Student: A tryptophan stands out among the leucines, valines and prolines at this site on the gamma subunit of a bacterial alkene monooxygenase's oxygenase component.

The target reads: MSLFPIVGRFVGDFVPHLVAVDTSDTIDQIAEKVAVHTVGRRLPPDPTATGYEVLLDGETLDGGATLEAIMTKREMLPLQWFDVRFKK

The starting nanobody reads: QVQLVETGGGLVQPGGSLRLSCTASGFTSDDSFMNWVRQAPGKGLEWLSGISTYEGTISYADSVKGRFTISRDNAKNTLYLQMNSLQPDDTAVYFCARADFWRSGGRVSYKRYWGQGTQVTVSS

A model of the two together, with the target as the first chain:
Amino acid sequence: MSLFPIVGRFVGDFVPHLVAVDTSDTIDQIAEKVAVHTVGRRLPPDPTATGYEVLLDGETLDGGATLEAIMTKREMLPLQWFDVRFKK
Amino acid sequence: QVQLVETGGGLVQPGGSLRLSCTASGFTSDDSFMNWVRQAPGKGLEWLSGISTYEGTISYADSVKGRFTISRDNAKNTLYLQMNSLQPDDTAVYFCARADFWRSGGRVSYKRYWGQGTQVTVSS
């Protein structure tokens, strides 16, 4: 396990964040680390949401997958952009 | 034309110190995340530290906390890494990496940039 910097942006916010995540984090854990910068601050919580979705290059990622598992399947450099949105 | 140029690498004895610089030119972004990343011989990339120019937020990898300090001089467009208590396993090529952002029409665009790297060798 090791720290990895991503650029995380919650959909609806225009402020991206530099977020240090762990390669052993699940995609759901990464979503939470991004969401805390926006939800309950610039955007309200959504009471109808069942969680978060994470998108990489427009593709929705499996929330239970680890970052290292995704990195094994595709080349990923530091400062990779991740979009996060409410899951409906 | 954009450039990132690292300087300040070299040969140093164990326990020694070095300060790396990364000078940026030609950039026009609204905001940036600026980082130091290293690659030891035969190993993958290791992120060390990063700073947000918008929020001034600073973070460090556990492996360098307390020994390395990231800082920035906005007037000189220069990022620094002060490295103290250097050990042989700090030997690597050190890269400056940044993500720049532009906001227009409610949309955020970004682009990543890398410097050429500077060699740091810690050896007696």
């Amino acid at each position: 396990m090791s720290l990895f910097p991503i650029v995380g942006r919650f959909v609806g916010d225009f402020v991206p964040h530099l977020v240090a995540v762990d390669t052993s984090d699940t995609i759901d854990q990464i979503a939470e680390k991004v969401a805390v910068h926006t939800v309950g601050r610039r955007l309200p919580p959504d009471p109808t949401a069942t969680g978060y979705e994470v998108l990489l290059d427009g593709e929705t990622l499996d929330g239970g997958a680890t970052l290292e598992a995704i990195m094994t399947k595709r080349e990923m450099l530091p400062l990779q952009w991740f979009d996060v949105r409410f899951k409906k | 034309q954009v450039q990132l140029v690292e300087t300040g690498g070299g040969l140093v004895q164990p326990g020694g110190s070095l300060r790396l610089s990364c000078t940026a030119s030609g950039f026009t972004s609204d905001d940036s995340f600026m980082n130091w990343v290293r690659q030891a011989p035969g190993k993958g990339l290791e992120w060390l530290s990063g700073i947000s120019t918008y929020e001034g937020t600073i973070s460090y990898a556990d492996s360098v906390k307390g020994r390395f300090t990231i800082s920035r001089d906005n007037a000189k467009n220069t990022l620094y890494l002060q490295m103290n208590s250097l050990q042989p396993d700090d030997t690597a090529v050190y890269f400056c990496a940044r993500a720049d952002f532009w906001r227009s029409g409610g949309r955020v665009s970004y682009k990543r940039y890398w410097g050429q790297g500077t060699q740091v060798t810690v050896s007696s």

How do they meet?

Tutor: Every structure and binding effect here comes from computation, with nothing measured. Numbering runs sequentially along each chain, without an antibody scheme. Your tryptophan is target Trp81, which lies against Phe101, Val108 and Tyr110 of the binder's CDR3 loop. Phe33 in CDR1 covers target Val7, Pro16, His17 and Leu18, while framework Trp47 rests on target Leu3, Pro5 and Ala20. This nanobody is the current lead as we begin.

Student: Which way does predicted affinity move with p.Phe101Tyr, p.Arg103Gly and p.Tyr110Phe together?

Tutor: Sharply downward, so the swaps are dropped. In the current lead's CDR3, Phe101 touches target Val7, Pro16 and Trp81, while Arg103 and Tyr110 hydrogen-bond to the target backbone at Phe14 and Trp81, respectively. The new design cannot be placed reliably, and no single swap can take the blame.

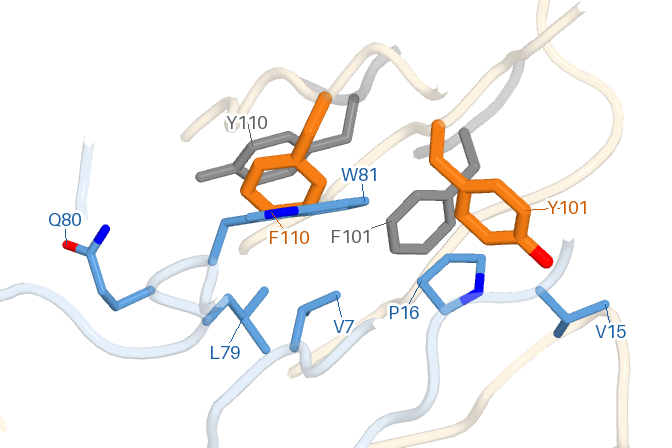
The p.Tyr110Phe and p.Phe101Tyr swaps appear with old side chains gray, new ones orange and target residues, including Val7, Pro16 and Trp81, blue. Throughout, dashed lines are the polar contacts of just the one model drawn; only those that persist from model to model count as bonds in the text.

Student: Is a design with p.Ile51Trp, p.Tyr54Phe and p.Glu55Gln predicted to bind more tightly than the current lead?

Tutor: Yes, more tightly, and all three CDR2 swaps carry forward. Binder position 51 only grazes target Leu18 either way. The ring at 54 shifts from target Val15 to Pro16, and Gln55 lies against target His17, where glutamate makes a hydrogen bond. Framework Leu45 and Trp47 gain hydrogen bonds through their backbones to target Ser2 and Leu3. Binder Asn35 trades target Leu79 for Leu18, and binder Val108 leaves target Phe14. Shedding a hydroxyl and a charge may suit this greasy surface, but no swap is isolated.

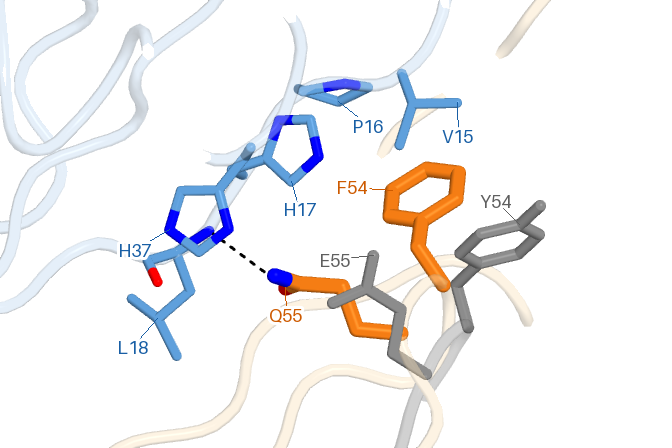
The p.Glu55Gln and p.Tyr54Phe swaps are shown beside target Val15, Pro16 and His17.

Student: Would you expect p.Tyr110Trp to loosen the binder's hold?

Tutor: Yes, the predicted hold loosens greatly, so tyrosine stays. In the current lead, Tyr110 lies against target Val7 and Trp81 and hydrogen-bonds to the backbone of target Leu79 and Trp81. Tryptophan yields no trustworthy arrangement. Its larger ring system may be unable to reproduce that combination of fit and bonding.

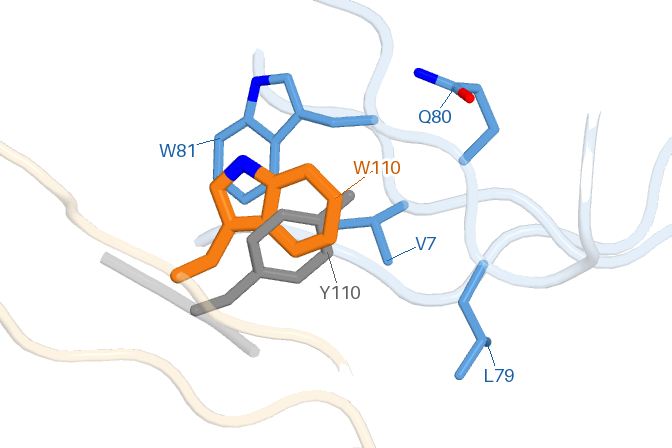
The p.Tyr110Trp swap is drawn with target Val7, Leu79 and Trp81.

Student: In your view, does p.Thr28Ile make the binder stick better?

Tutor: Yes, it improves predicted binding and joins the current lead. This CDR1 position has no lasting contact with the target as either residue. Binder Gln55 gains a hydrogen bond to the backbone of target Pro16, but the contacts do not explain how the swap helps.

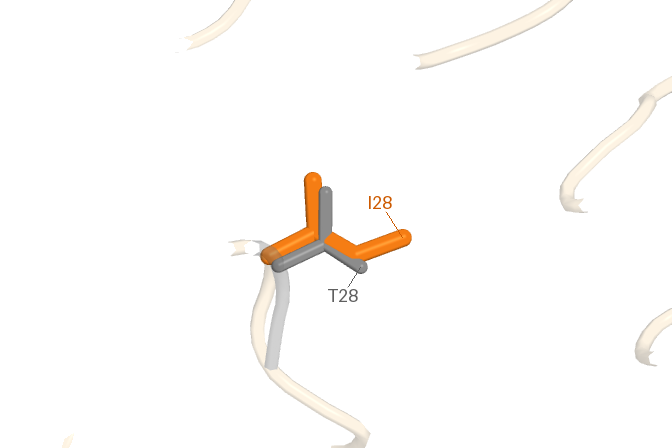
The p.Thr28Ile swap appears with no target residue near enough to draw.

Student: Where does affinity go with p.Ala99Met?

Tutor: Far downward in the prediction, so alanine remains. Ala99 in CDR3 touches target Leu79, and methionine reaches target Val7 and Trp81 as well. However, binder Phe101 loses target Trp81, binder Tyr110 loses target Val7, and binder Gln55 loses its hydrogen bond. The longer side chain seems to win its contacts by displacing its neighbors.

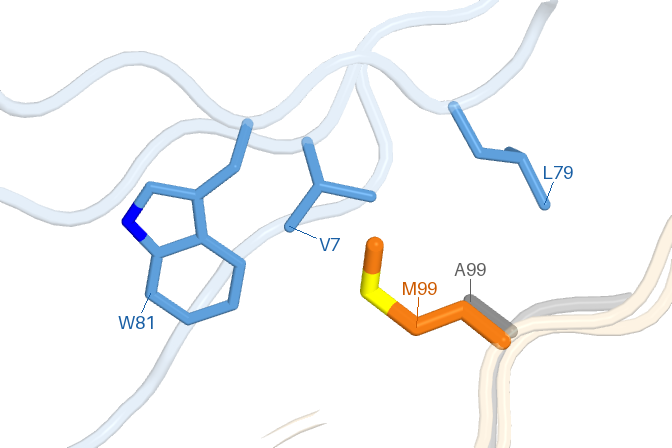
The p.Ala99Met swap is shown among target Val7, Leu79 and Trp81.

Student: Does the p.Phe54Arg design bind more tightly than the current lead?

Tutor: No, it is predicted to bind about as tightly, and it is not adopted. Binder Phe54 rests on target Val15 and Pro16, whereas arginine finds no stable partner, and binder Gln55 slips off target His17. Those CDR2 contacts may contribute little, or something unseen may offset their loss.

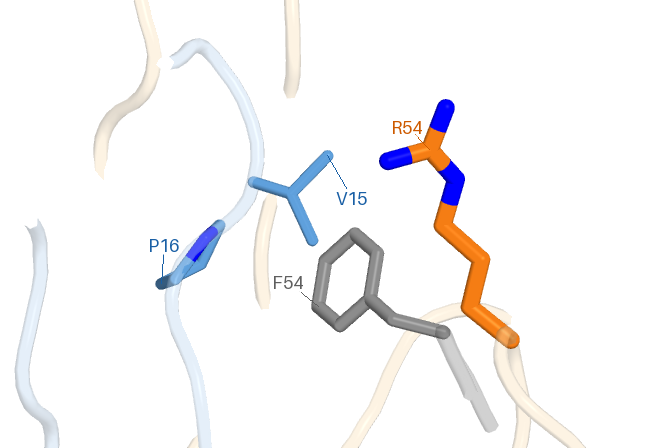
The p.Phe54Arg swap appears beside target Val15 and Pro16.

Student: Should I expect p.Ala99Lys to weaken the hold?

Tutor: Yes, the modelled hold is far weaker, and the current lead stands. Alanine fits against target Leu79, while the lysine design has no dependable placement. A long, charged side chain is probably hard to accommodate among these hydrophobic groups.

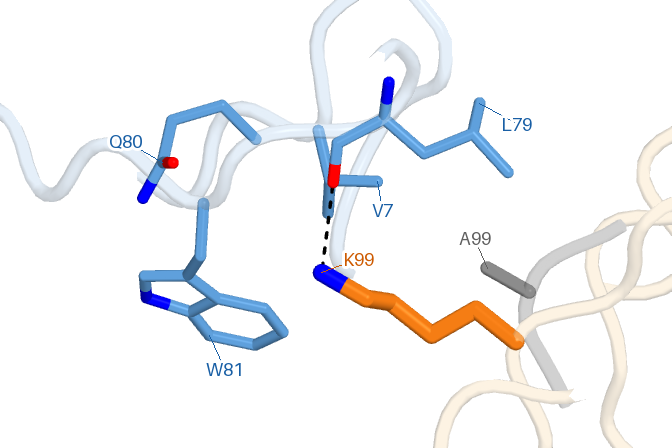
The p.Ala99Lys swap is drawn near target Val7, Leu79 and Trp81.

Student: What is your view of p.Tyr110Leu: does it improve binding?

Tutor: No, predicted binding is much worse, so it is discarded. Leucine still touches target Trp81, but gives up target Val7 and tyrosine's hydrogen bonds to the target backbone. Binder Phe33, Asn35 and Gln55 also lose contacts, although binder Val37 picks up target Pro78. Hydrophobicity alone appears insufficient at position 110.

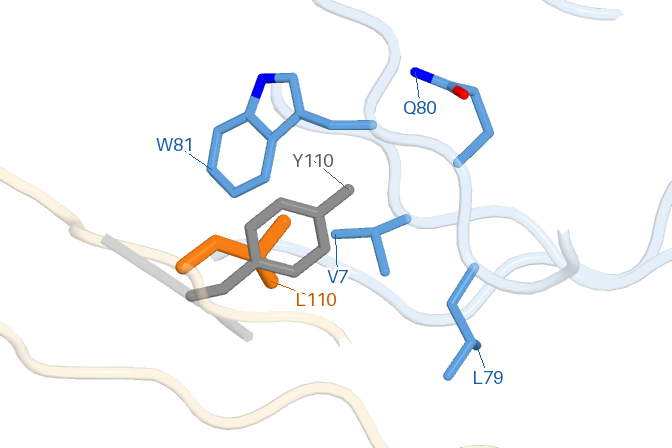
The p.Tyr110Leu swap is shown with target Val7, Leu79 and Trp81.

Student: In which direction does p.Phe101Ile move affinity?

Tutor: Steeply downward, as computed, so phenylalanine stays. Its ring spans target Val7, Pro16 and Trp81, while isoleucine reaches only Pro16. Binder Asn35, Leu45 and Trp47 lose contacts too, though binder Val37 gains target Pro78. A broad, flat ring probably bridges this patch in a way that a shorter, branched side chain cannot.

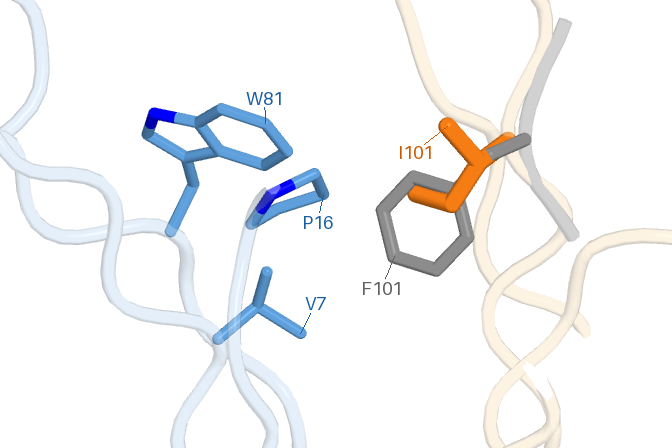
The p.Phe101Ile swap appears with target Val7, Pro16 and Trp81.

Student: Does p.Ala97Val give tighter binding than the current lead has?

Tutor: No, predicted binding is about equally tight, and alanine is retained. At the base of CDR3, Ala97 only brushes target Leu79. Valine makes fuller contact with that leucine, so an added hydrophobic contact need not bring a benefit.

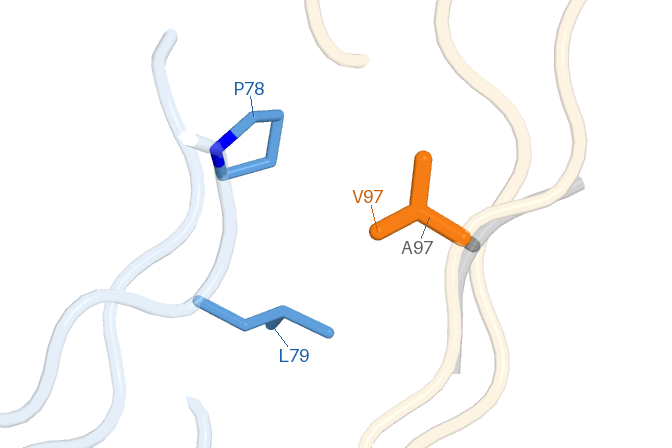
The p.Ala97Val swap is drawn beside target Pro78 and Leu79.

Student: Would you expect p.Ala97Leu to loosen the hold?

Tutor: No, the computed hold is essentially unchanged, and so the current lead stays. Where alanine skims target Leu79, leucine settles against target Pro78, while binder Trp47 loses target Phe4. Position 97 appears to have spare room, with little reward for filling it.

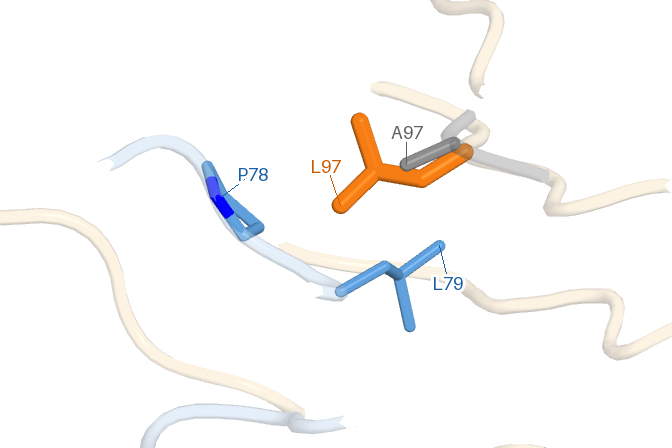
The p.Ala97Leu swap is shown near target Pro78 and Leu79.

Student: Do you think p.Val108Met makes the binder stick better?

Tutor: Yes, it improves modelled binding, and this design becomes the current lead. Valine at this CDR3 position touches target Trp81; methionine keeps that contact and extends to target Pro16. Binder Arg103 also regains a hydrogen bond to the backbone of target Phe14. The flexible, nonpolar chain plausibly covers more of the patch without crowding the binder's rings.

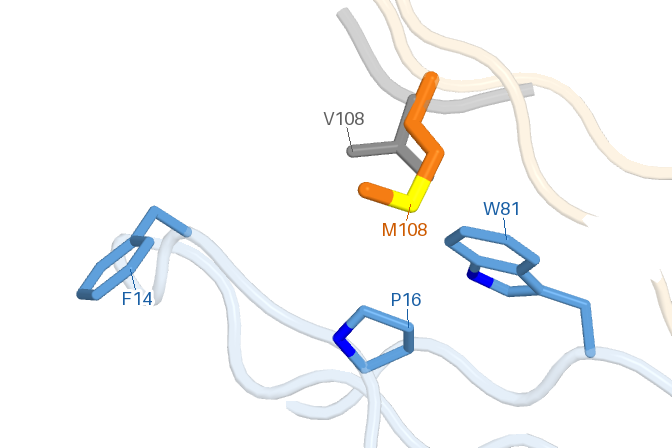
The p.Val108Met swap appears among target Phe14, Pro16 and Trp81.

Student: Which way does affinity move with p.Ala99Glu, p.Phe101Ile and p.Tyr110Leu combined?

Tutor: Predicted affinity falls a long way, and none is kept. The original binder residues together cover target Val7, Pro16, Leu79 and Trp81, and their replacements give no credible complex. The swaps at 101 and 110 each do badly alone, so glutamate's share is unknown, although burying a charge is generally costly.

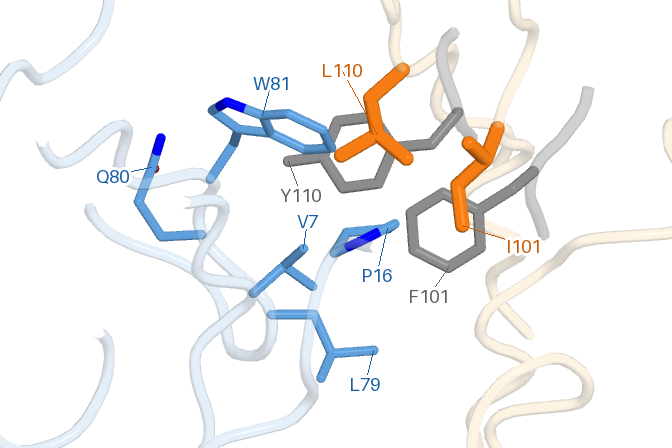
The p.Tyr110Leu and p.Phe101Ile swaps are drawn with target Val7, Pro16, Leu79 and Trp81.

Student: Does a design with p.Gln55Glu, p.Phe101Ile and p.Met108Val bind more tightly than the current lead?

Tutor: No, far less tightly by prediction, so it is set aside. Binder Glu55 stays against target His17 but lacks glutamine's hydrogen bond to target Pro16. Binder Ile101 keeps only target Pro16, and Val108 scarcely reaches target Phe14 and Trp81. Binder Phe54 and Tyr110 lose contacts as well. Given its effect alone, p.Phe101Ile could explain much of this, but the shares cannot be separated.

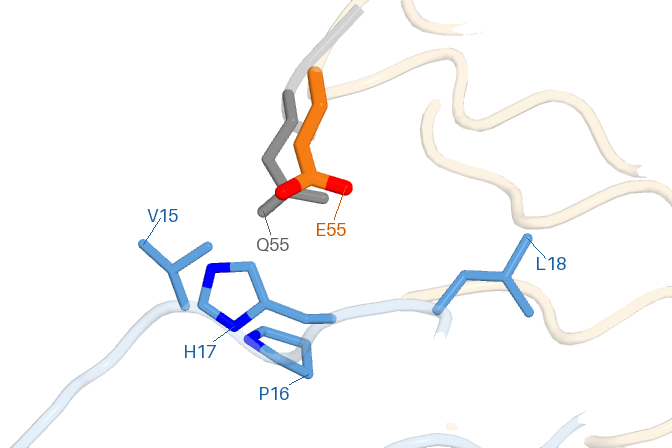
The p.Gln55Glu swap is shown beside target Val15, Pro16, His17 and Leu18.

Student: Would p.Trp51Ile, p.Gln55Glu and p.Tyr110Gly together be expected to loosen the hold?

Tutor: Yes, the predicted hold is much looser, leaving the current lead in place. Binder position 51 still just grazes target Leu18, while Glu55 loses the hydrogen bond and only skims target His17 and His37. Binder Gly110 retains faint contact with target Trp81 and none of tyrosine's hydrogen bonds, though binder Arg103 gains packing against target Phe14. Losing the tyrosine is a likely cause, but it is not isolated here.

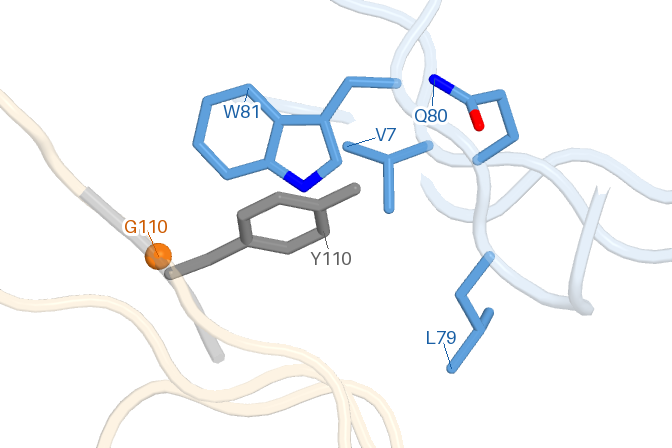
The p.Tyr110Gly swap appears near target Val7, Leu79 and Trp81.

Student: How do you judge p.Ala99Trp: does the binder stick better?

Tutor: No, computed binding is far worse, and alanine stays. Its compact contact with target Leu79 gives way to a design with no convincing position on the target. Methionine, lysine and tryptophan differ in chemistry but all do badly here, which points to size as the shared problem.

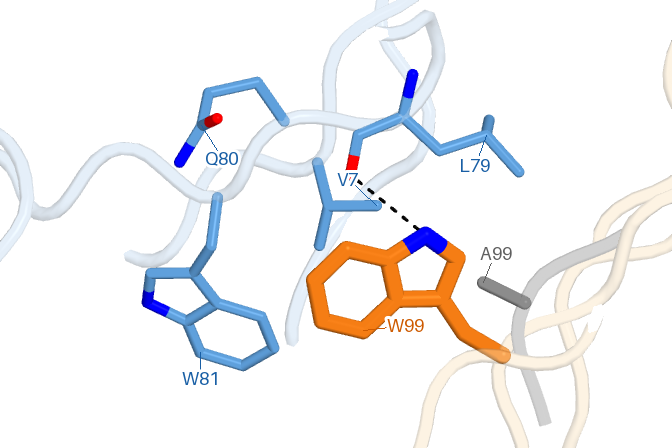
The p.Ala99Trp swap is drawn among target Val7, Leu79 and Trp81.

Student: Which design is best overall?

Tutor: The one carrying p.Thr28Ile, p.Ile51Trp, p.Tyr54Phe, p.Glu55Gln and p.Val108Met. It is predicted to bind far better than the starting nanobody, and its interface is modelled with confidence.

Its sequence is: QVQLVETGGGLVQPGGSLRLSCTASGFISDDSFMNWVRQAPGKGLEWLSGWSTFQGTISYADSVKGRFTISRDNAKNTLYLQMNSLQPDDTAVYFCARADFWRSGGRMSYKRYWGQGTQVTVSS

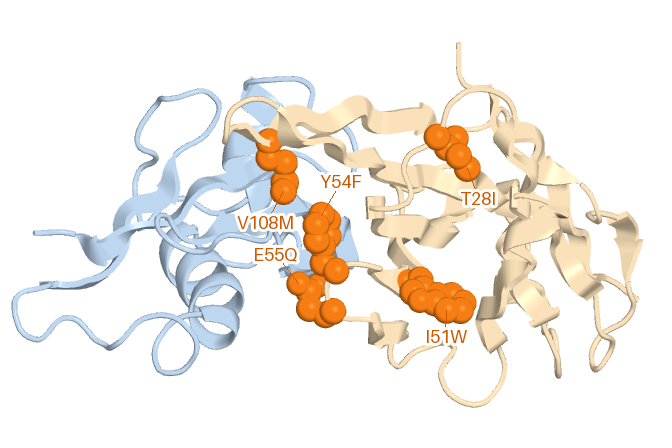
The whole final complex shows the target in pale blue and the binder in pale orange, with side chains that differ from the start as orange spheres.

Student: What does this target want from a binder?

Tutor: The predictions favor nonpolar cover over target Val7, Pro16, Leu79 and Trp81, with hydrogen bonds to the nearby backbone. In the binder's CDR3, that means a small alanine at 99, a phenylalanine ring at 101, methionine's reach at 108 and tyrosine at 110. Binder Phe33, Trp47 and Trp114 add aromatic packing, and Arg103 and Arg112 bond to the target backbone, though none is varied alone.

Elsewhere on the binder, the predictions favor Trp51, Phe54 and Gln55 as a group, and Ile28 for unclear reasons. They tolerate arginine at 54 and valine or leucine at 97, without gain. They argue against bulk at 99, trading the ring at 101 or 110 for a branched aliphatic chain, and enlarging 110 to tryptophan.